# A nanobody against a bacterial receiver domain

The starting design is a nanobody that lies across helices and an adjoining loop of its target, a bacterial response regulator receiver domain-containing protein.

Target: MANKLPLIAVVDDEEAICRALKRLIVASHLDVATFPSGQAFLDSLQATRPDCLVLDLHMPGLSGLDVLRALTDAGQRIPAIIITGRDEPASRALCLAAGALAYLPKPLDQAKLLRTIGEAVSDVSGHVE

Starting nanobody: EVQLLESGGGEVQPGGSLRLSCAASGFTLKYYFMSWYRQAPGKQREWVSIISDDGKTVYAESVKGRFTISRDNAKNTLYLQMSSLRAEDTAVYYCARIDILSGSDSDNIFRYYWGQGTLVTVKP

Folding the sequences together gives this model.
């Protein structure tokens, strides 16, 4: 019987970031879907639900915080890791209060990101933070 | 009109306790992210604590275990219970409502509504 790999959604309006994260995640034996916007990701939930979300905070249209709130309002319990190139005062606290599992500033530490994804997809052991 | 009025500040000895209140009017407090900030003399305003609309709380590391944010929805009031106060806690404390903005201006994803502040002085 074939086992399904955990599916990681990556949401970032920068195509280069999506490509880099896709390569990293695939190399770590995980499935990945990339989305160029928060709305594209939310639309995809009609068909597919990821096991973990890697989500850029500062995007045109829907911000990462807008996406987190939309998931909460819809009752979706997808572990979300916020990534950001702009680490502002209180941004971490706001993201965590909005339901994020973790907050990682860019440039991303590859090992820390993968460890955090691994913890997020470990559904019987709960979540860090 | 959104209004926030802080009270409960004063002078206290080290190790003492104070409870700050923030009476909100012009909006229903429980539907918003609410926070406390503080500004010590000669320093920039710094975040202290936040409570989300669904009641999740987060604290700055410097106050964790000593301060508790809470709200009373019937009174439309936000609180900050402060204990084990230290000299470095001396500051003007501000209540804030934080709105999360959507749009193309990524520099301004937050909008703050501030109270006038209440002074807490921890005597040496």
């Amino acid at each position: 019987m074939a086992n399904k790999l955990p599916l990681i959604a990556v949401v970032d309006d920068e195509e280069a970031i999506c490509r880099a994260l896709k390569r990293l995640i695939v190399a770590s034996h995980l499935d990945v879907a990339t989305f160029p916007s928060g709305q594209a990701f939310l639309d995809s939930l009609q068909a597919t639900r990821p096991d973990c979300l890697v989500l850029d905070l500062h995007m045109p249209g829907l911000s990462g915080l807008d996406v987190l709130r939309a998931l909460t309002d819809a009752g979706q319990r997808i572990p979300a890791i916020i990534i950001t190139g702009r680490d502002e005062p209180a941004s971490r606290a706001l993201c965590l209060a909005a339901g994020a599992l973790a907050y990682l500033p860019k440039p991303l530490d590859q090992a820390k990101l993968l460890r955090t994804i691994g913890e997020a997809v470990s559904d019987v052991s709960g979540h860090v933070e | 009109e959104v209004q926030l009025l802080e009270s409960g500040g004063g002078e206290v000895q080290p190790g003492g306790s104070l409870r700050l209140s923030c009476a909100a009017s012009g909006f229903t407090l429980k539907y918003y992210f609410m926070s406390w900030y503080r500004q010590a003399p000669g320093k920039q305003r710094e975040w202290v604590s936040i409570i989300s609309d669904d009641g999740k709380t987060v604290y700055a590391e410097s106050v964790k275990g000593r301060f508790t944010i809470s709200r009373d929805n019937a009174k439309n009031t936000l609180y900050l219970q402060m204990s084990s106060l230290r000299a470095e806690d001396t500051a003007v404390y501000y209540c804030a409502r934080i709105d999360i903005l959507s749009g193309s201006d990524s520099d301004n994803i937050f909008r703050y509504y501030w109270g006038q502040g209440t002074l807490v002085t921890v005597k040496p």

Numbering runs sequentially along each chain rather than by an antibody scheme. The binder's Phe33 (CDR1), Trp47 (framework), and Ile50, Ser52, Lys56 and Val58 (CDR2) cover a nonpolar helical patch formed by target Ala93, Leu94, Leu96, Ala97 and Ala98. CDR3 extends from that patch to target Leu65, Asp66 and the loop around His58.

Every statement about binding here comes from a prediction, and the structures too are computed rather than measured. Each candidate is made from, and compared with, the best design so far, called the template.

## CDR3 around target His58 and Leu65

The first candidate combines p.Ser106Gln and p.Asp107Trp, and predicted binding is about unchanged. Gln106 keeps the serine's backbone hydrogen bond to target His58 but shifts its packing to Met59 and Pro60. Binder position 107 merely trades a glancing contact with target Arg86 for one with His58. Neither change is kept.

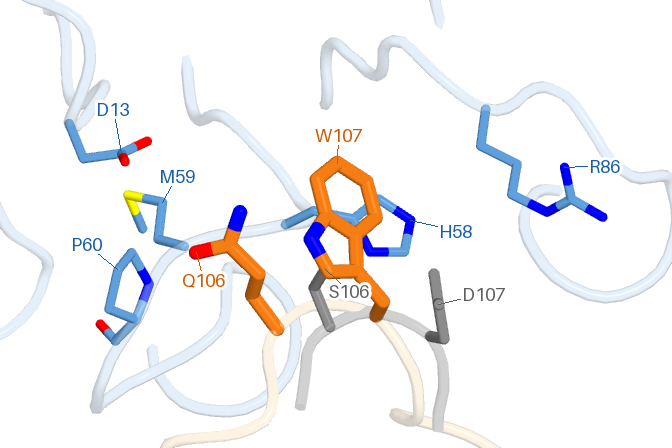
The changes p.Ser106Gln and p.Asp107Trp, with old side chains gray, new ones orange, and target residues including His58, Met59, Pro60 and Arg86 blue. Throughout, dashed lines are the polar contacts of just the one model drawn; some don't hold up in repeat predictions, and the text doesn't count them.

Pairing p.Ile100Arg with p.Ser106Leu gives a predicted loss. In the template, Ile100 rests on target Leu65 and Ser106 on target His58. The candidate cannot be placed reliably, so its contacts are unknown. A charge beside leucine may be unfavorable, but either change could be responsible.

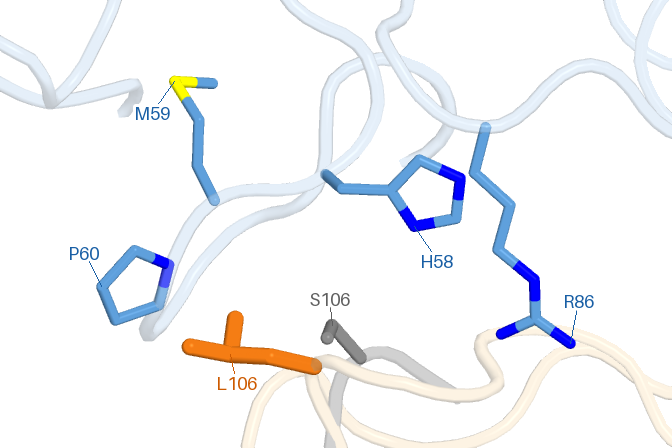
The change p.Ser106Leu with target His58, Met59, Pro60 and Arg86.

A predicted loss also follows p.Ser106Asp with p.Phe110Asn. The binder's Phe110 spans target Leu65 and Leu94, a role that a small polar asparagine probably fills poorly. Without a dependable structure, and with Ser106 also replaced, this remains an inference.

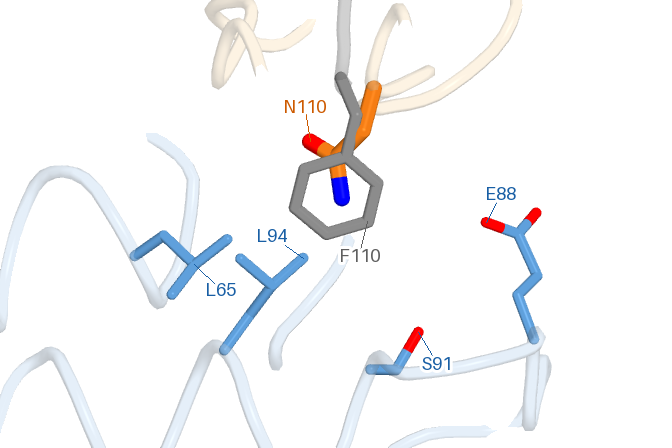
The change p.Phe110Asn with target Leu65, Glu88, Ser91 and Leu94.

Together, p.Ile100Lys and p.Ser102Asn bring a predicted loss. They replace the residues that touch target Leu65 and hydrogen-bond to target Asp66, and the new arrangement is uncertain. Both candidates with a positive charge at binder position 100 fare worse, suggesting a nonpolar preference there, although neither isolates it.

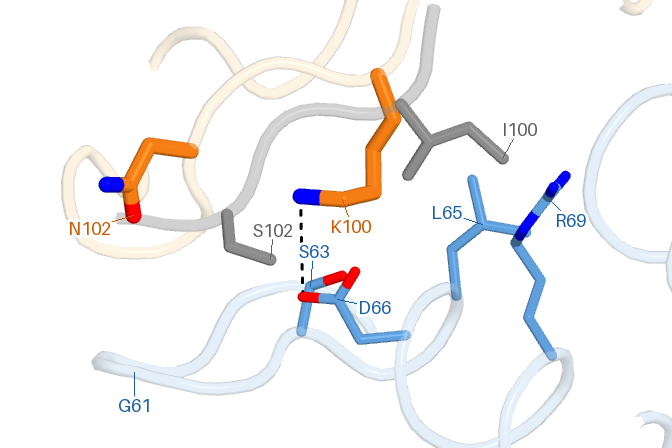
The changes p.Ile100Lys and p.Ser102Asn near target Leu65, Asp66 and Arg69.

## CDR2 and CDR3 against the target's helices

The candidate carrying p.Val58Phe and p.Ile98Met shows a predicted loss, so the starting design remains the template. Its Val58 sits against target Leu96 and Ala97, and its Ile98 against target Leu94. Compact branched side chains may fit this helix better than bulkier or longer ones, but there is no trustworthy model of the candidate to check.

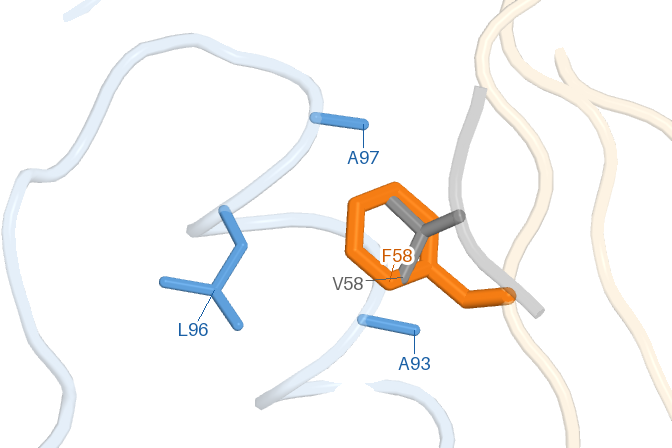
The change p.Val58Phe with target Ala93, Leu96 and Ala97.

With p.Ile109Leu and p.Phe110Tyr comes a large predicted gain. Leu109 keeps the isoleucine's contacts with target Leu57 and His58 and also reaches Leu65. Tyr110 gives up target Leu65, stays on Leu94, adds Ala90 and hydrogen-bonds to Glu88 and Ser91.

Tyrosine plausibly suits this boundary because its ring covers nonpolar surface while its hydroxyl can meet polar neighbors, though the two changes cannot be credited separately. Elsewhere, binder Phe33 picks up target Arg69 and binder Ile50 picks up target Ala97, while binder Ser102 and Gly103 lose their hydrogen bonds to target Asp66 and Gly61. This candidate becomes the template.

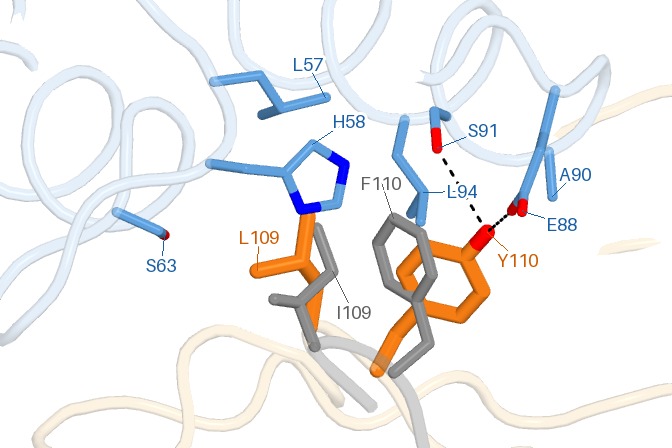
The changes p.Ile109Leu and p.Phe110Tyr among target Leu57, His58, Glu88, Ser91 and Leu94.

Combining p.Ser52Pro and p.Leu109Tyr produces a large predicted loss. The template's Ser52 lies against target Ala97, and its Leu109 among target Leu57, His58 and Leu65. Proline could distort CDR2 and tyrosine could crowd the leucine's site, but the modelled complex is too uncertain to tell.

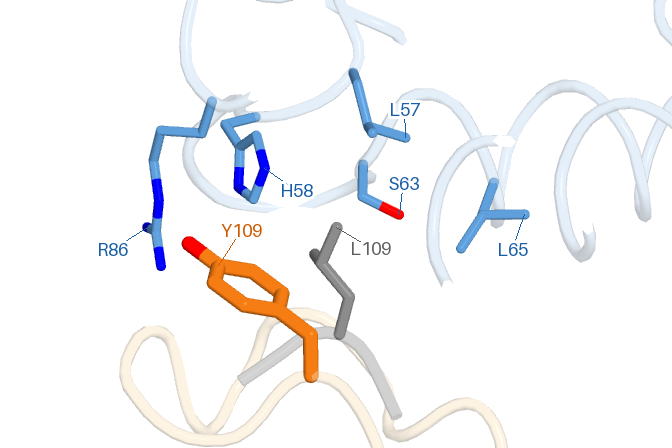
The change p.Leu109Tyr, laid onto the template's pose, with target Leu57, His58, Ser63, Leu65 and Arg86.

The changes p.Asp54Arg and p.Ile98Val yield a predicted gain. Binder Asp54 only grazes target Thr72, whereas Arg54 lies against it and forms a salt bridge with target Asp73. Val98 preserves the contact with target Leu94, while binder Phe33 loses target Arg69. Reversing the charge near an acidic residue is the likelier explanation, although valine may contribute. Both changes enter the template.

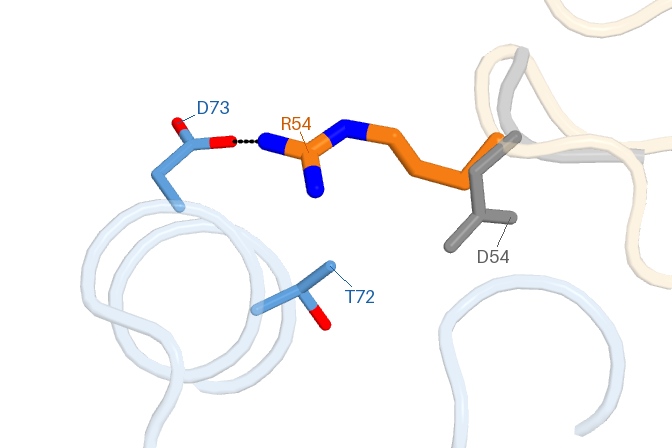
The change p.Asp54Arg with target Thr72 and Asp73.

## CDR3 along the rim

For p.Ser102Arg with p.Ser104Gln, the prediction stays level. Ser102, which again hydrogen-bonds to target Asp66 in this template, gives way to an arginine that hardly reaches it. Gln104, like the serine, only brushes target Gly61. Opposite charges nearby do not guarantee a salt bridge, and the template stands.

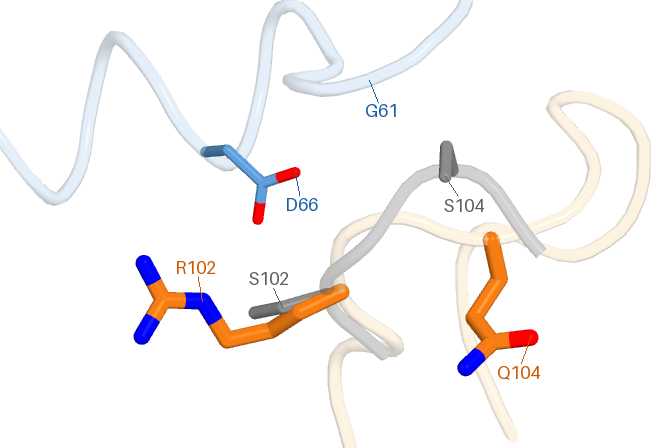
The changes p.Ser102Arg and p.Ser104Gln with target Gly61 and Asp66.

Neither a predicted gain nor a loss follows p.Ser104Tyr with p.Leu109Ile. Tyr104 remains marginal at target Gly61. Ile109 retains the leucine's partners and adds target Ser63, while binder Ser106 gains target Met59. The changes are not kept, but the tolerance for isoleucine hints that Tyr110 drives the earlier large gain.

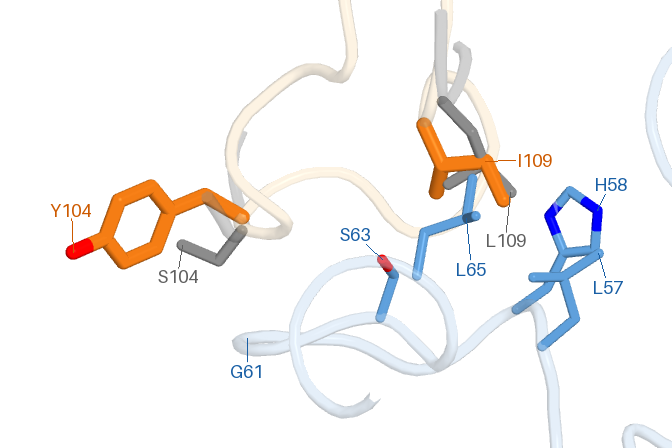
The changes p.Ser104Tyr and p.Leu109Ile with target Leu57, His58, Gly61, Ser63 and Leu65.

Introducing p.Asp107Ser and p.Tyr112Arg leaves predicted binding much the same, and the template stays. Binder position 107 still skims target Arg86, and Arg112 largely gives up the tyrosine's contact with target Ala90. Binder Phe33 and Ile100 gain target Arg69 and Leu94, respectively, while binder Leu109 loses target Leu65, shifts that may offset one another.

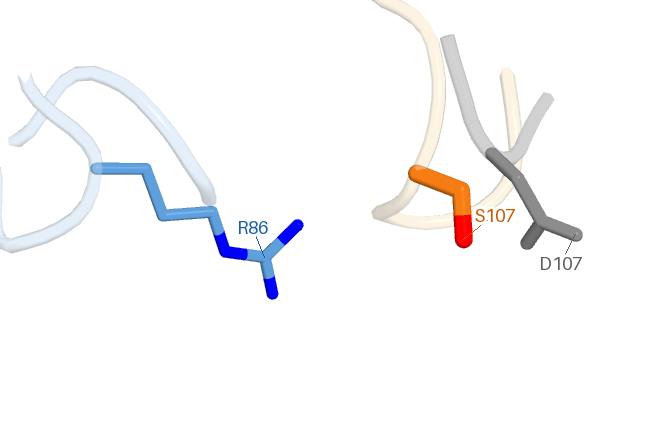
The change p.Asp107Ser with target Arg86.

The pair p.Ser102Thr and p.Tyr112Leu is predicted to be neutral and is not adopted. Thr102 touches target Asp66 without the serine's hydrogen bond, and Leu112 leaves target Ala90 without finding a stable partner. Binder Ile50, Leu109 and Tyr110 also lose their links to target Ala97, Leu65 and Glu88, respectively. The contacts do not explain why the prediction holds.

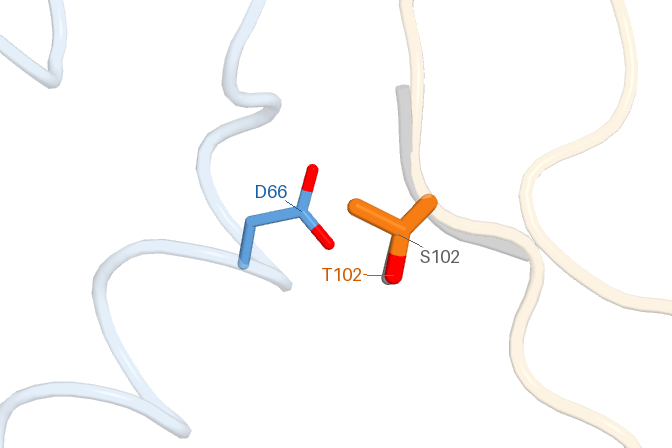
The change p.Ser102Thr with target Asp66.

With p.Ser102Asp and p.Tyr112Phe, the prediction hardly moves and the template is retained. Asp102 puts a like charge beside target Asp66 in place of a hydrogen bond, while Phe112 keeps the contact with target Ala90. Binder Tyr110 exchanges its hydrogen bond to target Glu88 for one to the Ala90 backbone. Position 102 appears to be permissive.

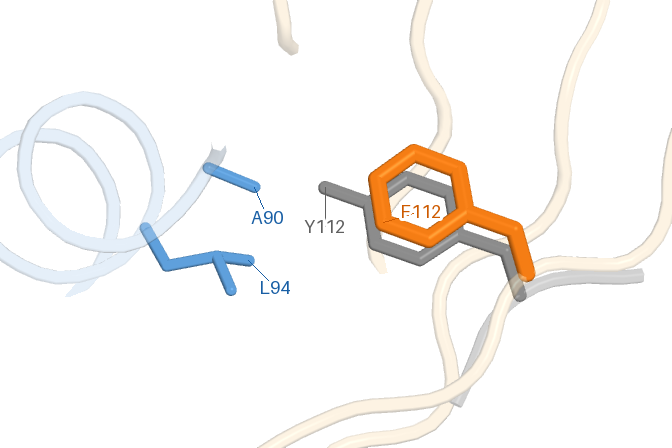
The change p.Tyr112Phe with target Ala90 and Leu94.

## The two flanks: CDR2 and the target's Gly61 loop

A candidate with p.Ser52Tyr and p.Arg54Asn suffers a large predicted loss. No convincing placement emerges, but asparagine cannot reproduce Arg54's salt bridge to target Asp73, and tyrosine may be too large for Ser52's place against target Ala97. Both replacements tried at binder position 52 accompany large losses, though never as lone changes.

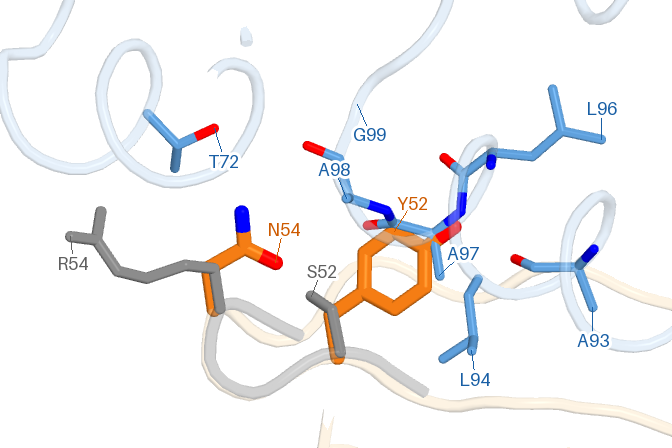
The changes p.Ser52Tyr and p.Arg54Asn, laid onto the template's pose, with target Thr72, Leu94, Ala97 and Ala98.

Putting p.Ser104Tyr together with p.Tyr112Leu makes little predicted difference. Here Tyr104 goes beyond the serine's faint contact, lying against target Gly61 and Leu62 and forming a backbone-to-backbone hydrogen bond with Gly61. Binder Gly103 gains a backbone hydrogen bond to target Asp66, and binder Phe33 regains target Arg69. Meanwhile, Leu112 loses target Ala90 and binder Tyr110 loses its bond to target Glu88. These effects may cancel, and neither change is kept.

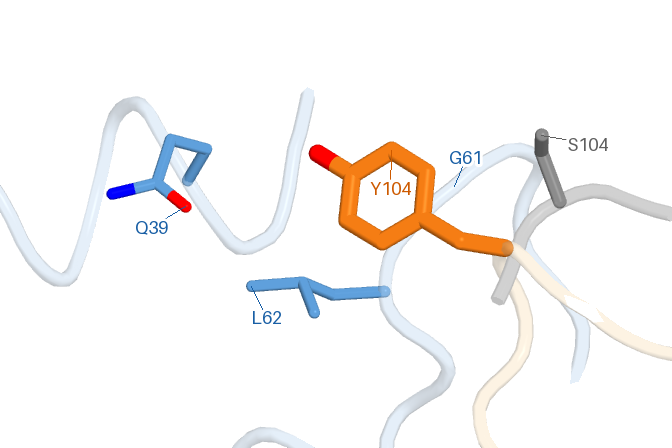
The change p.Ser104Tyr with target Gln39, Gly61 and Leu62.

## The whole interface

The best design carries p.Asp54Arg, p.Ile98Val, p.Ile109Leu and p.Phe110Tyr. It shows a large predicted gain over the start, with an interface modelled at moderate confidence.

Final nanobody: EVQLLESGGGEVQPGGSLRLSCAASGFTLKYYFMSWYRQAPGKQREWVSIISDRGKTVYAESVKGRFTISRDNAKNTLYLQMSSLRAEDTAVYYCARVDILSGSDSDNLYRYYWGQGTLVTVKP

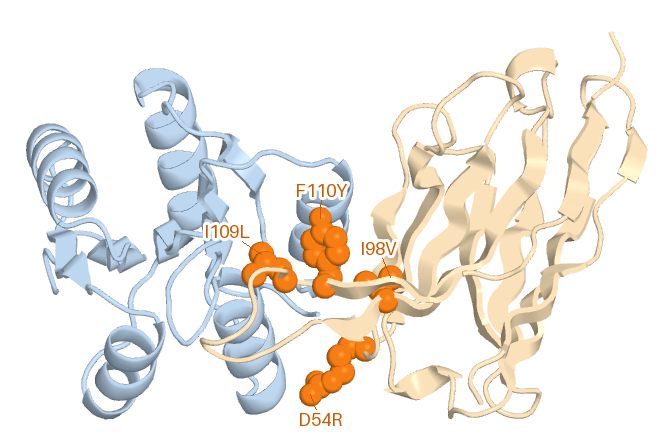
The final complex, with the target pale blue, the binder pale orange and side chains that differ from the start as orange spheres.

The predictions favor a nonpolar center bordered by matched polar groups. Binder Phe33, Trp47 and Ile50, never varied, cover the target's Ala93 to Ala98 patch alongside compact branched residues at 58 and 98. In CDR3, the favored residues are nonpolar isoleucine at 100, leucine or isoleucine at 109, and tyrosine at 110, where it reaches both target Leu94 and the polar Glu88 and Ser91. In CDR2, they are a small serine at 52 and a positive arginine at 54 facing target Asp73, next to a salt bridge between binder Asp53 and target Arg69.

Binder positions 102, 104, 107 and 112 accept varied side chains without predicted benefit. With the caution that every change is tested in a pair, the predictions argue against positive charge at 100, a small polar residue at 110, proline at 52, and bulky rings at 52, 58 or 109.